The target is phage membrane-bound lytic murein transglycosylase E, from Vibrio.

Target sequence: MPPELVIAVITQESRFEAHAQSPKGAKGLMQLMDINSVGIDPFDVDSNVGRGTALLARLLNQYDDVRLALAAYNAGEGNVRKYGGIPPFKETQHYVSRVVAHYEQLK

Starting nanobody, numbered sequentially along its chain: QVQLQESGGGLVQAGGSLRLSCTYSGQISRILVMGWFRQAPGKERETVATIYFKNDVTQYADAVKGRFTISRDNAKDTVYLEMNSLKPEDTAVYYCASLYVSSSGRIYINWGQGTQVTVSS

In silico complex, binder last:
Amino acid sequence: MPPELVIAVITQESRFEAHAQSPKGAKGLMQLMDINSVGIDPFDVDSNVGRGTALLARLLNQYDDVRLALAAYNAGEGNVRKYGGIPPFKETQHYVSRVVAHYEQLK
Amino acid sequence: QVQLQESGGGLVQAGGSLRLSCTYSGQISRILVMGWFRQAPGKERETVATIYFKNDVTQYADAVKGRFTISRDNAKDTVYLEMNSLKPEDTAVYYCASLYVSSSGRIYINWGQGTQVTVSS
């Protein structure tokens, strides 16, 4: 897992705020939803980043495409499956674009 | 384990300048990102500037672009925030933070204790 990609995701998700919480209940540095933080404290930095990195790594392996993996990370695998690619959600399209641009800048 | 020590805060007139310093020690080769953050009374902590240690790429909050510069000096194990053209709105406690990987492969964020910057008109 490229650390630059992890840093780009952390920046976009939480701007390095370990106690960040979204209105939809996403928590911590990598903005984990409850289903992705079972058995950990999502506000614990090591646990949050470990779980978020593991999720992102699995998605990268599954899709073999950074943009699709990021879309699945943001919008959920169900939506990527339903729409056969990056869903037509403005939030998700902007998320993928911003993370990729930041990742390329850090490489 | 990375340890952080901030310094350089104080009282300054609007339009003035300050330089904040954050000296880091410990597992320095494991540092990925350092940054400056600030918290004004009654507000949430916000990002001011970050620097990525691999290639010194920087990012700035819109409110400070063109006025603040983050930099580092490897010889002194120090990250700086040069703050120019200070405004009363910049009044806050400023925190240094590091994102690093420990020897066990765990990722941590560590925060300094903060240094007060007060900008008077």

All structures and outcomes described here come from computation, and none has been measured in the laboratory.

What happens when the binder's Ile107, a CDR3 residue resting against the target's Val49, is shortened to Val?

The swap is computed to be neutral, and the starting design remains the current lead. Valine still reaches Val49, which suggests that the smaller hydrophobic side chain is enough in this setting.

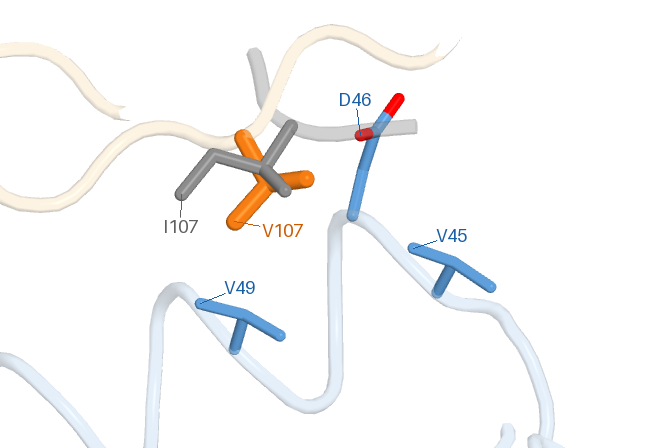
Ile107 to Val, with the old side chain in gray, the new one in orange and the target's Val45, Asp46 and Val49 in blue. Each close-up shows one of several predicted models, with close polar atoms joined by dashes; a bond that most other predictions lack is treated as absent in the text.

Tyr52 in CDR2 hydrogen bonds to the target's Glu4 and lies against its Ile7 and Leu106. How does Tyr52 to Asn fare?

It is computed to be unfavorable. The variant cannot be placed reliably on the target, so its contacts are unknown. Asparagine can still form hydrogen bonds, but it probably cannot cover the hydrophobic surface that the ring spans.

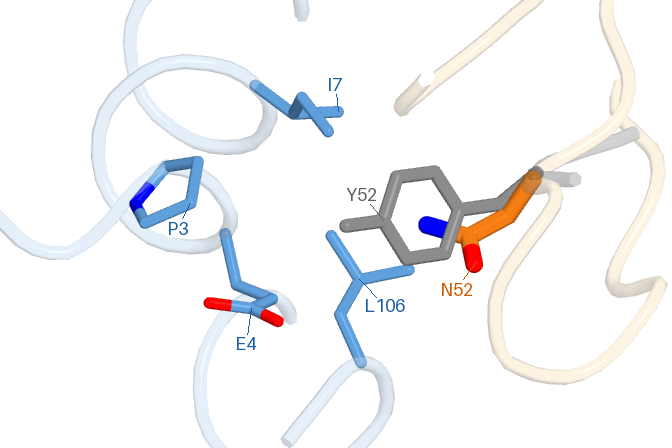
Tyr52 to Asn, near the target's Glu4, Ile7 and Leu106.

What does Leu99 to Arg do in CDR3, where the leucine sits against the target's Ile7 and Phe16?

This round is computed to be strongly unfavorable, and no trustworthy binding arrangement emerges. A likely reason is that a long, charged side chain is costly to bury against an aliphatic and aromatic patch.

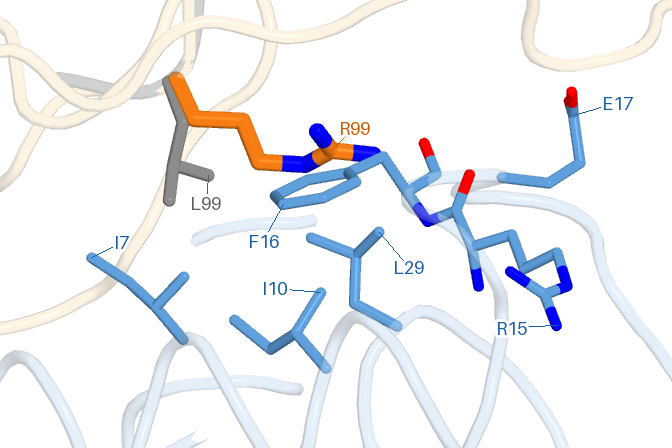
Leu99 to Arg, overlaid on the earlier design's pose, with the target's Ile7, Ile10, Phe16 and Leu29.

Thr50 in CDR2 also touches the target's Phe16. What comes of Thr50 to Ile?

The computed effect is neutral, so threonine stays. Isoleucine meets the same ring, while the binder's Tyr52 moves its hydrogen bond from the target's Glu4 to Thr11. Both side chains branch close to the backbone, and the extra hydrophobic surface seems to add little.

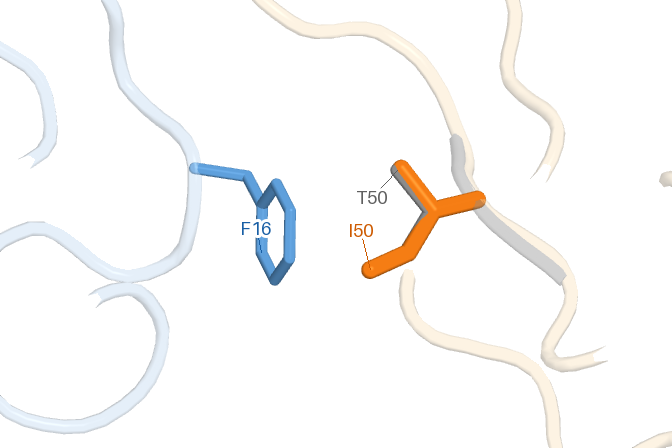
Thr50 to Ile beside the target's Phe16, with the old binder overlaid on the new pose.

What if Gln59 to Thr, Leu99 to Val and Ile109 to Met come together? Gln59 in CDR2 hydrogen bonds to the target's His102. In CDR3, Leu99 touches the target's Ile7 and Phe16, and Ile109 its Leu29 and Val45.

The combination is computed to be favorable and becomes the current lead. Thr59 only grazes His102, Val99 keeps Phe16 but leaves Ile7, and Met109 lies against Phe16 and Val45. Flexible methionine beside a smaller valine may fit better around Phe16, though no single swap can take the credit.

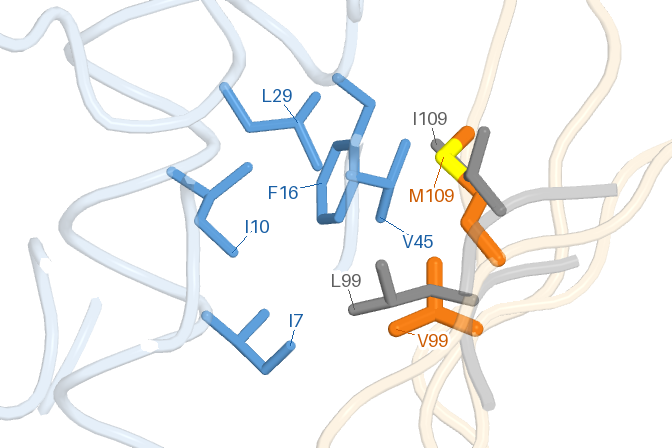
Ile109 to Met and Leu99 to Val, with the target's Ile7, Phe16, Leu29 and Val45.

How does Ile107 to Val behave in this new background, where the isoleucine still contacts the target's Val49?

This time it is computed to be unfavorable. Valine touches the target's Val6 as well as Val49, but elsewhere the binder's Thr50 leaves the target's Phe16, and Asn55 loses a hydrogen bond to the target's Leu106 backbone. The shorter side chain may shift how the binder sits, at a cost that depends on the surrounding sequence.

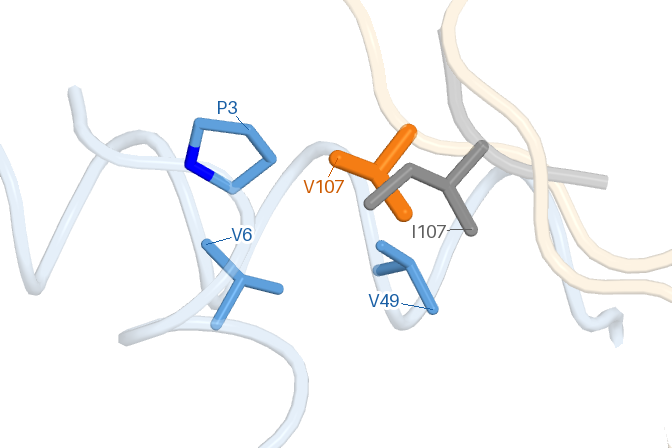
Ile107 to Val, with the target's Pro3, Val6 and Val49.

Lys54 in CDR2 forms a salt bridge with the target's Glu4. What is the effect of Lys54 to His?

The result is computed to be unfavorable. Histidine settles against the target's Leu106 and Lys107 and hydrogen bonds to their backbone, while the binder's Arg30 pairs with Glu4. However, the binder's Val33 and Thr50 lose contact with the target's Ile7 and Phe16, respectively. Polar gains at the edge may not repay looser packing in the middle.

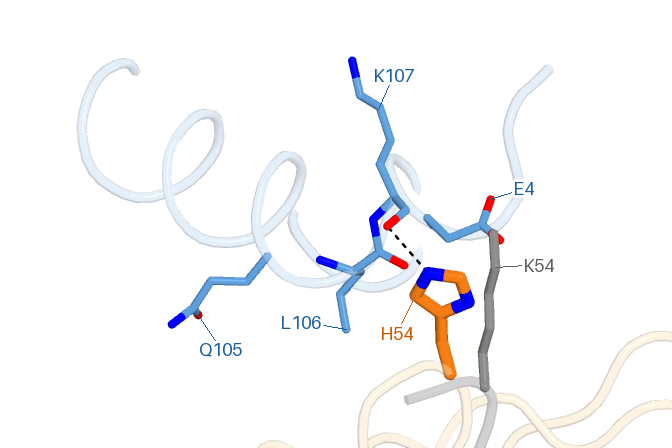
Lys54 to His, with the target's Glu4, Leu106 and Lys107.

What about changing CDR2 with Tyr52 to Asp, Lys54 to Arg and Thr59 to Ser? On the target, Tyr52 contacts Glu4 and Leu106, Lys54 pairs with Glu4, and Thr59 brushes His102.

Together they are computed to be strongly unfavorable, leaving no dependable model of the complex. Aspartate removes the ring and would bring a negative charge near Glu4. That is a plausible cause, but the other swaps may contribute.

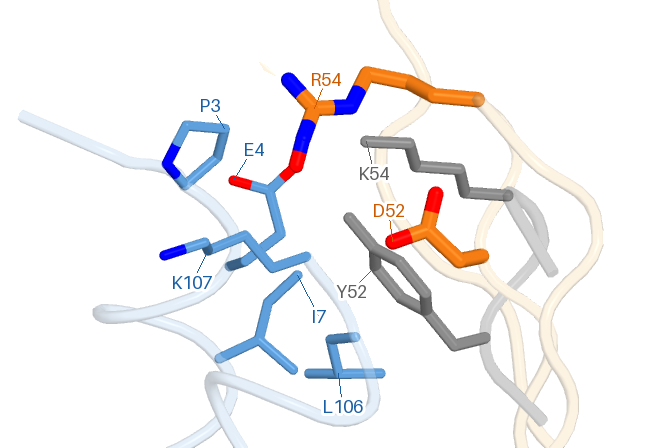
Lys54 to Arg and Tyr52 to Asp, near the target's Glu4, Ile7, Leu106 and Lys107.

Val33 in CDR1 nestles against the target's Ile7 and Phe16. What does the added carbon of Val33 to Ile do?

It is computed to be unfavorable, and the binder's placement becomes uncertain. Since the chemistry hardly changes, size is the likelier problem: there may be little spare room here.

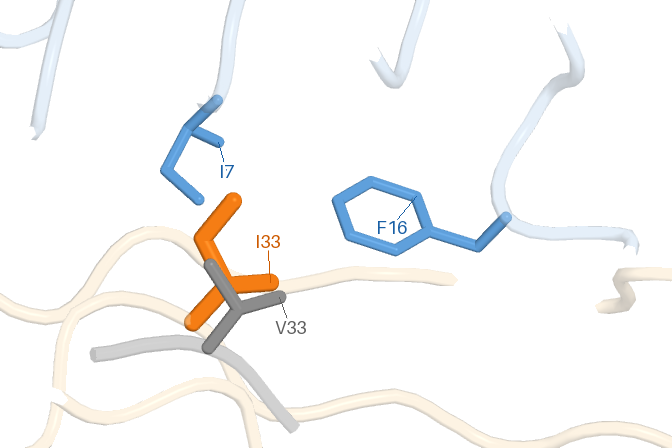
Val33 to Ile, beside the target's Ile7 and Phe16.

How does Arg106 to Lys turn out, given that this CDR3 arginine makes a salt bridge with the target's Asp46?

Although it keeps the charge, the swap is computed to be unfavorable. Lysine finds no lasting partner on the target, and the binder's Thr50 and Asn55 also lose contacts. Arginine's longer reach and broad guanidinium group probably suit Asp46 better.

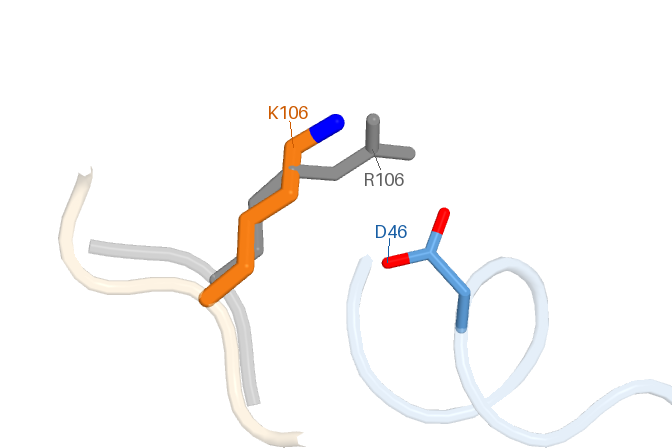
Arg106 to Lys, with the target's Asp46.

What follows from combining Tyr52 to Gly, Arg106 to Tyr and Ile107 to Asn? Tyr52 contacts the target's Glu4 and Leu106, Arg106 pairs with its Asp46, and Ile107 leans on its Val49.

This set is computed to be strongly unfavorable, with no reliable geometry to inspect. It removes a ring from CDR2 and both a charge and a hydrophobic side chain from CDR3, so the damage cannot be assigned to any one swap.

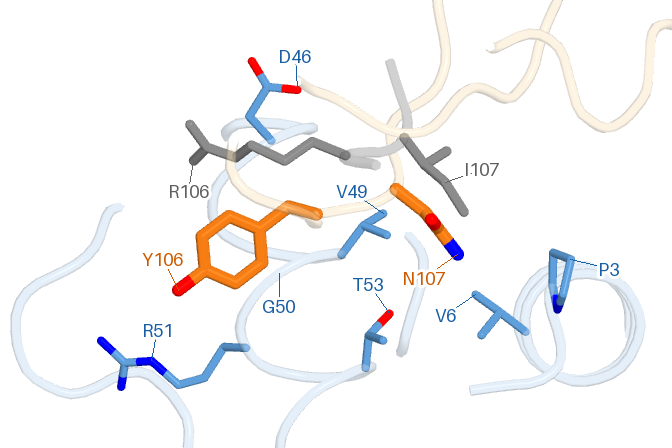
Ile107 to Asn and Arg106 to Tyr, with the target's Val6, Asp46, Val49 and Thr53.

And Tyr52 to Ala alone, which trims the side chain touching the target's Glu4 and Leu106 to a methyl group?

That is computed to be unfavorable, and again the docking is uncertain. With neither a small polar residue nor a small nonpolar one standing in for tyrosine, its size and reach appear to matter.

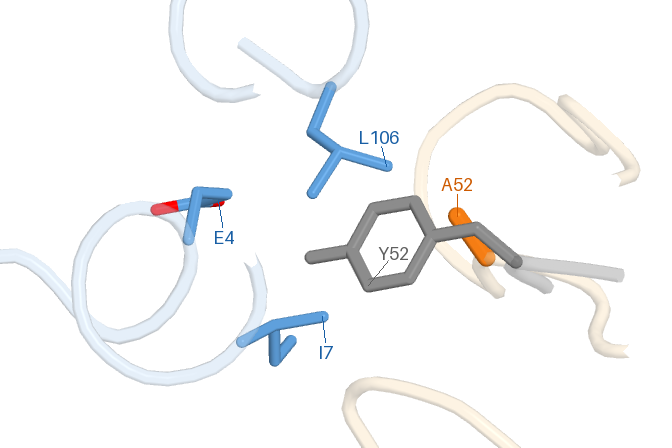
Tyr52 to Ala, near the target's Glu4, Ile7 and Leu106.

Where do Val33 to Phe, Tyr52 to Gln and Arg106 to Tyr take the design? On the target, Val33 touches Ile7 and Phe16, Tyr52 meets Glu4 and Leu106, and Arg106 pairs with Asp46.

The round is computed to be strongly unfavorable, and its contacts cannot be read with confidence. Crowding at position 33, loss of the ring at 52 and loss of the salt bridge could each contribute, in line with the earlier single swaps.

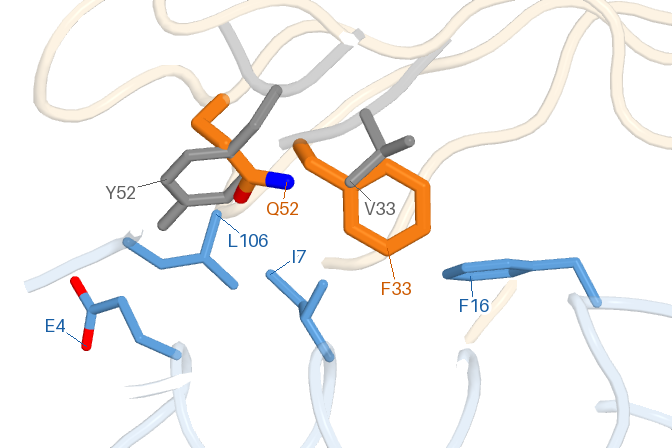
Tyr52 to Gln and Val33 to Phe, with the target's Glu4, Ile7, Phe16 and Leu106.

Leu32 in CDR1 rests on the target's Ile7. What does Leu32 to Asn bring?

It is computed to be strongly favorable, and this variant becomes the current lead. Asparagine still touches Ile7. The binder's Tyr52 regains Ile7 and its Val101 meets the target's Pro3 and Val6, while some packing on the target's Phe16 and Val45 is lost. The binder may settle closer to the target's N-terminal helix, but the contacts do not clearly explain so large a gain.

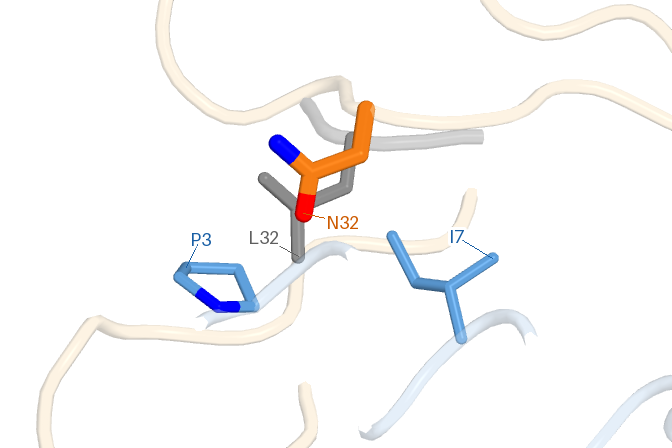
Leu32 to Asn, beside the target's Pro3 and Ile7.

What changes with Val57 to Ile, at a CDR2 position lying against the target's Gln105 and Leu106?

The swap is computed to be neutral and is not kept. Isoleucine retains only Gln105. The binder's Tyr52 and Lys54 leave the target's Glu4 for hydrogen bonds to its Thr11 and Leu106 backbone, respectively, an exchange that seems to balance out.

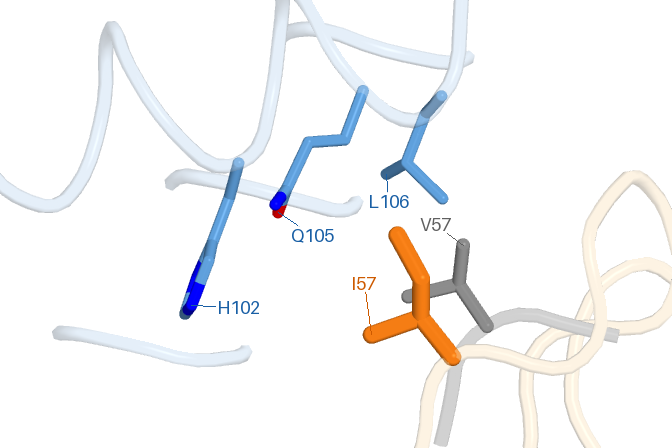
Val57 to Ile, with the target's His102, Gln105 and Leu106.

Gly105 in CDR3 only skims the target's Val49 and Thr53. What happens when Gly105 to Asn gives it a side chain?

This is computed to be favorable, and the swap joins the current lead. Asparagine hydrogen bonds to the backbone of the target's Met1 and fits against Met1 and Thr53, probably anchoring a loosely held part of the loop. The binder's Tyr52 switches its hydrogen bond to the target's Thr11, and Lys54 gives up its salt bridge, so pairing with the target's Glu4 appears dispensable.

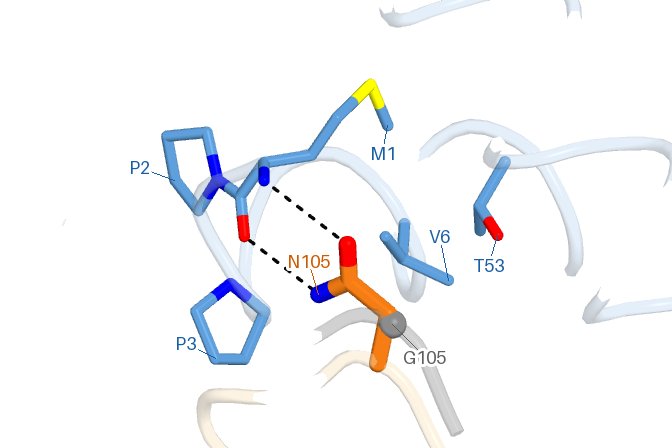
Gly105 to Asn, with the target's Met1, Pro3 and Thr53.

How does Asn55 to Ser play out in CDR2, where the asparagine hydrogen bonds to the backbone of the target's Gln105?

The computed outcome is neutral, and asparagine stays. Serine makes only glancing contact with the target's Gln105 and Leu106, and the binder's Lys54 lets go of Leu106. These hydrogen bonds at the rim may be worth little because water can replace them.

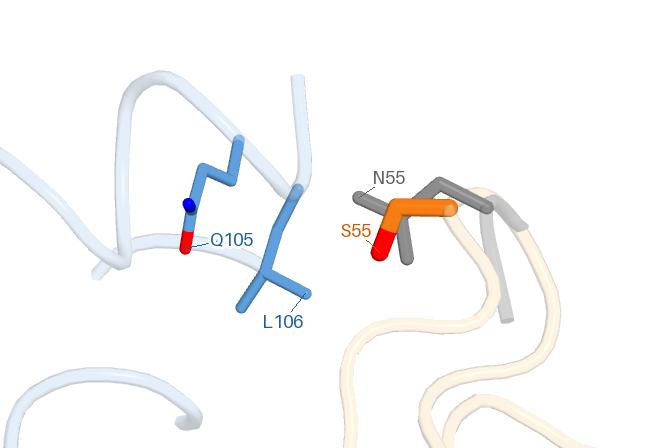
Asn55 to Ser, beside the target's Gln105 and Leu106.

Ser103 in CDR3 lies just within reach of the target's Met1 and Pro3. What is the result of Ser103 to Leu?

It is computed to be neutral, leaving the current lead unchanged. Leucine does rest on Pro3, but this spot may be too exposed for the contact to count for much.

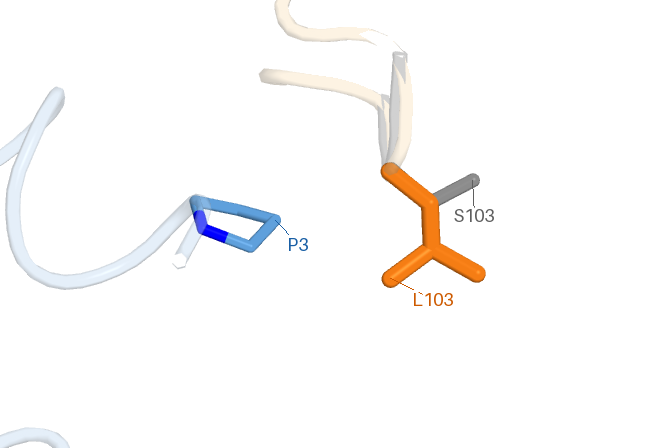
Ser103 to Leu, next to the target's Pro3.

What about Ser103 to Trp, which puts a large ring where serine brushes the target's Met1 and Pro3?

This too is computed to be neutral, and serine stays. Tryptophan spreads over the target's Met1, Pro2 and Pro3, and the binder's Arg45 gains a salt bridge with the target's Glu17, but Tyr52 loses its hold on the target's Thr11. As with leucine, covering more of this edge seems to bring no net benefit.

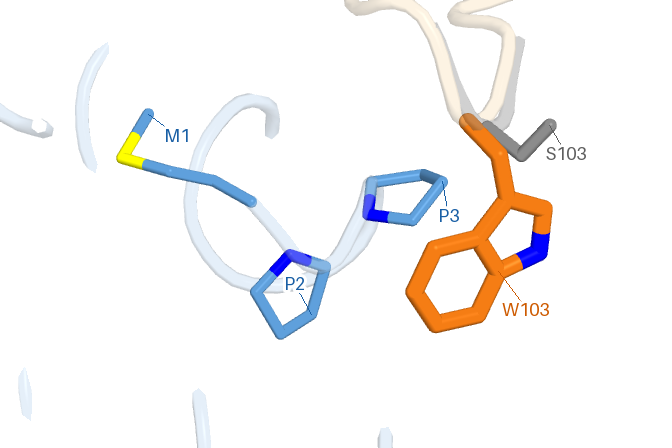
Ser103 to Trp, with the target's Met1, Pro2 and Pro3.

Which design comes out best overall?

It carries Leu32 to Asn, Gln59 to Thr, Leu99 to Val, Gly105 to Asn and Ile109 to Met. Relative to the start, it is computed to be strongly favorable, and its interface is predicted with confidence.

Final sequence: QVQLQESGGGLVQAGGSLRLSCTYSGQISRINVMGWFRQAPGKERETVATIYFKNDVTTYADAVKGRFTISRDNAKDTVYLEMNSLKPEDTAVYYCASVYVSSSNRIYMNWGQGTQVTVSS

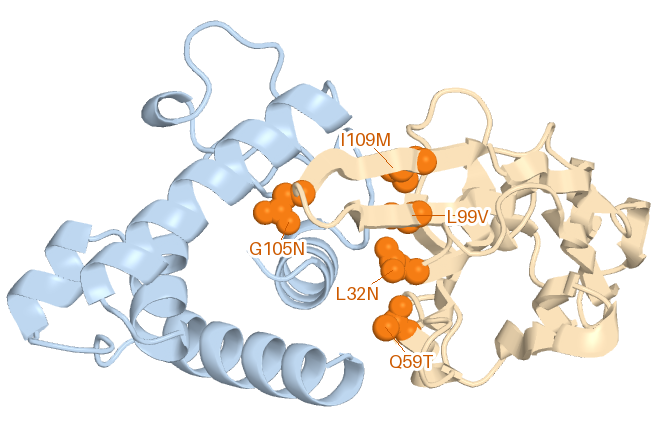
The whole final complex, with the target in pale blue, the binder in pale orange and the side chains that differ from the start as orange spheres.

So what does this target want from a binder?

The predictions favor close, uncrowded packing around the target's Ile7 and Phe16. The binder's Val33, Phe37 and Val99 meet Phe16, while Asn32, Tyr52 and Val101 meet Ile7. Position 32 does much better with asparagine than with leucine. Position 52 appears to need its large ring, since every variant lacking the tyrosine fares worse.

In CDR3, the predictions favor Asn105 reaching the target's Met1 and Thr53, and Ile107 against its Val45 and Val49. Arginine is preferred to lysine at binder position 106, although its salt bridge is not among the final design's main contacts. Elsewhere, the binder's Lys54 and Asn55 hydrogen bond to the target's C-terminal backbone, and the untested framework residues Thr47 and Tyr60 do so to the target's Arg15.

The swaps to avoid are arginine at binder position 99, more bulk at 33, histidine at 54, a shorter side chain at 107 and anything smaller than tyrosine at 52. Larger hydrophobic side chains at 50, 57 and 103 are tolerated, but bring no predicted gain in binding.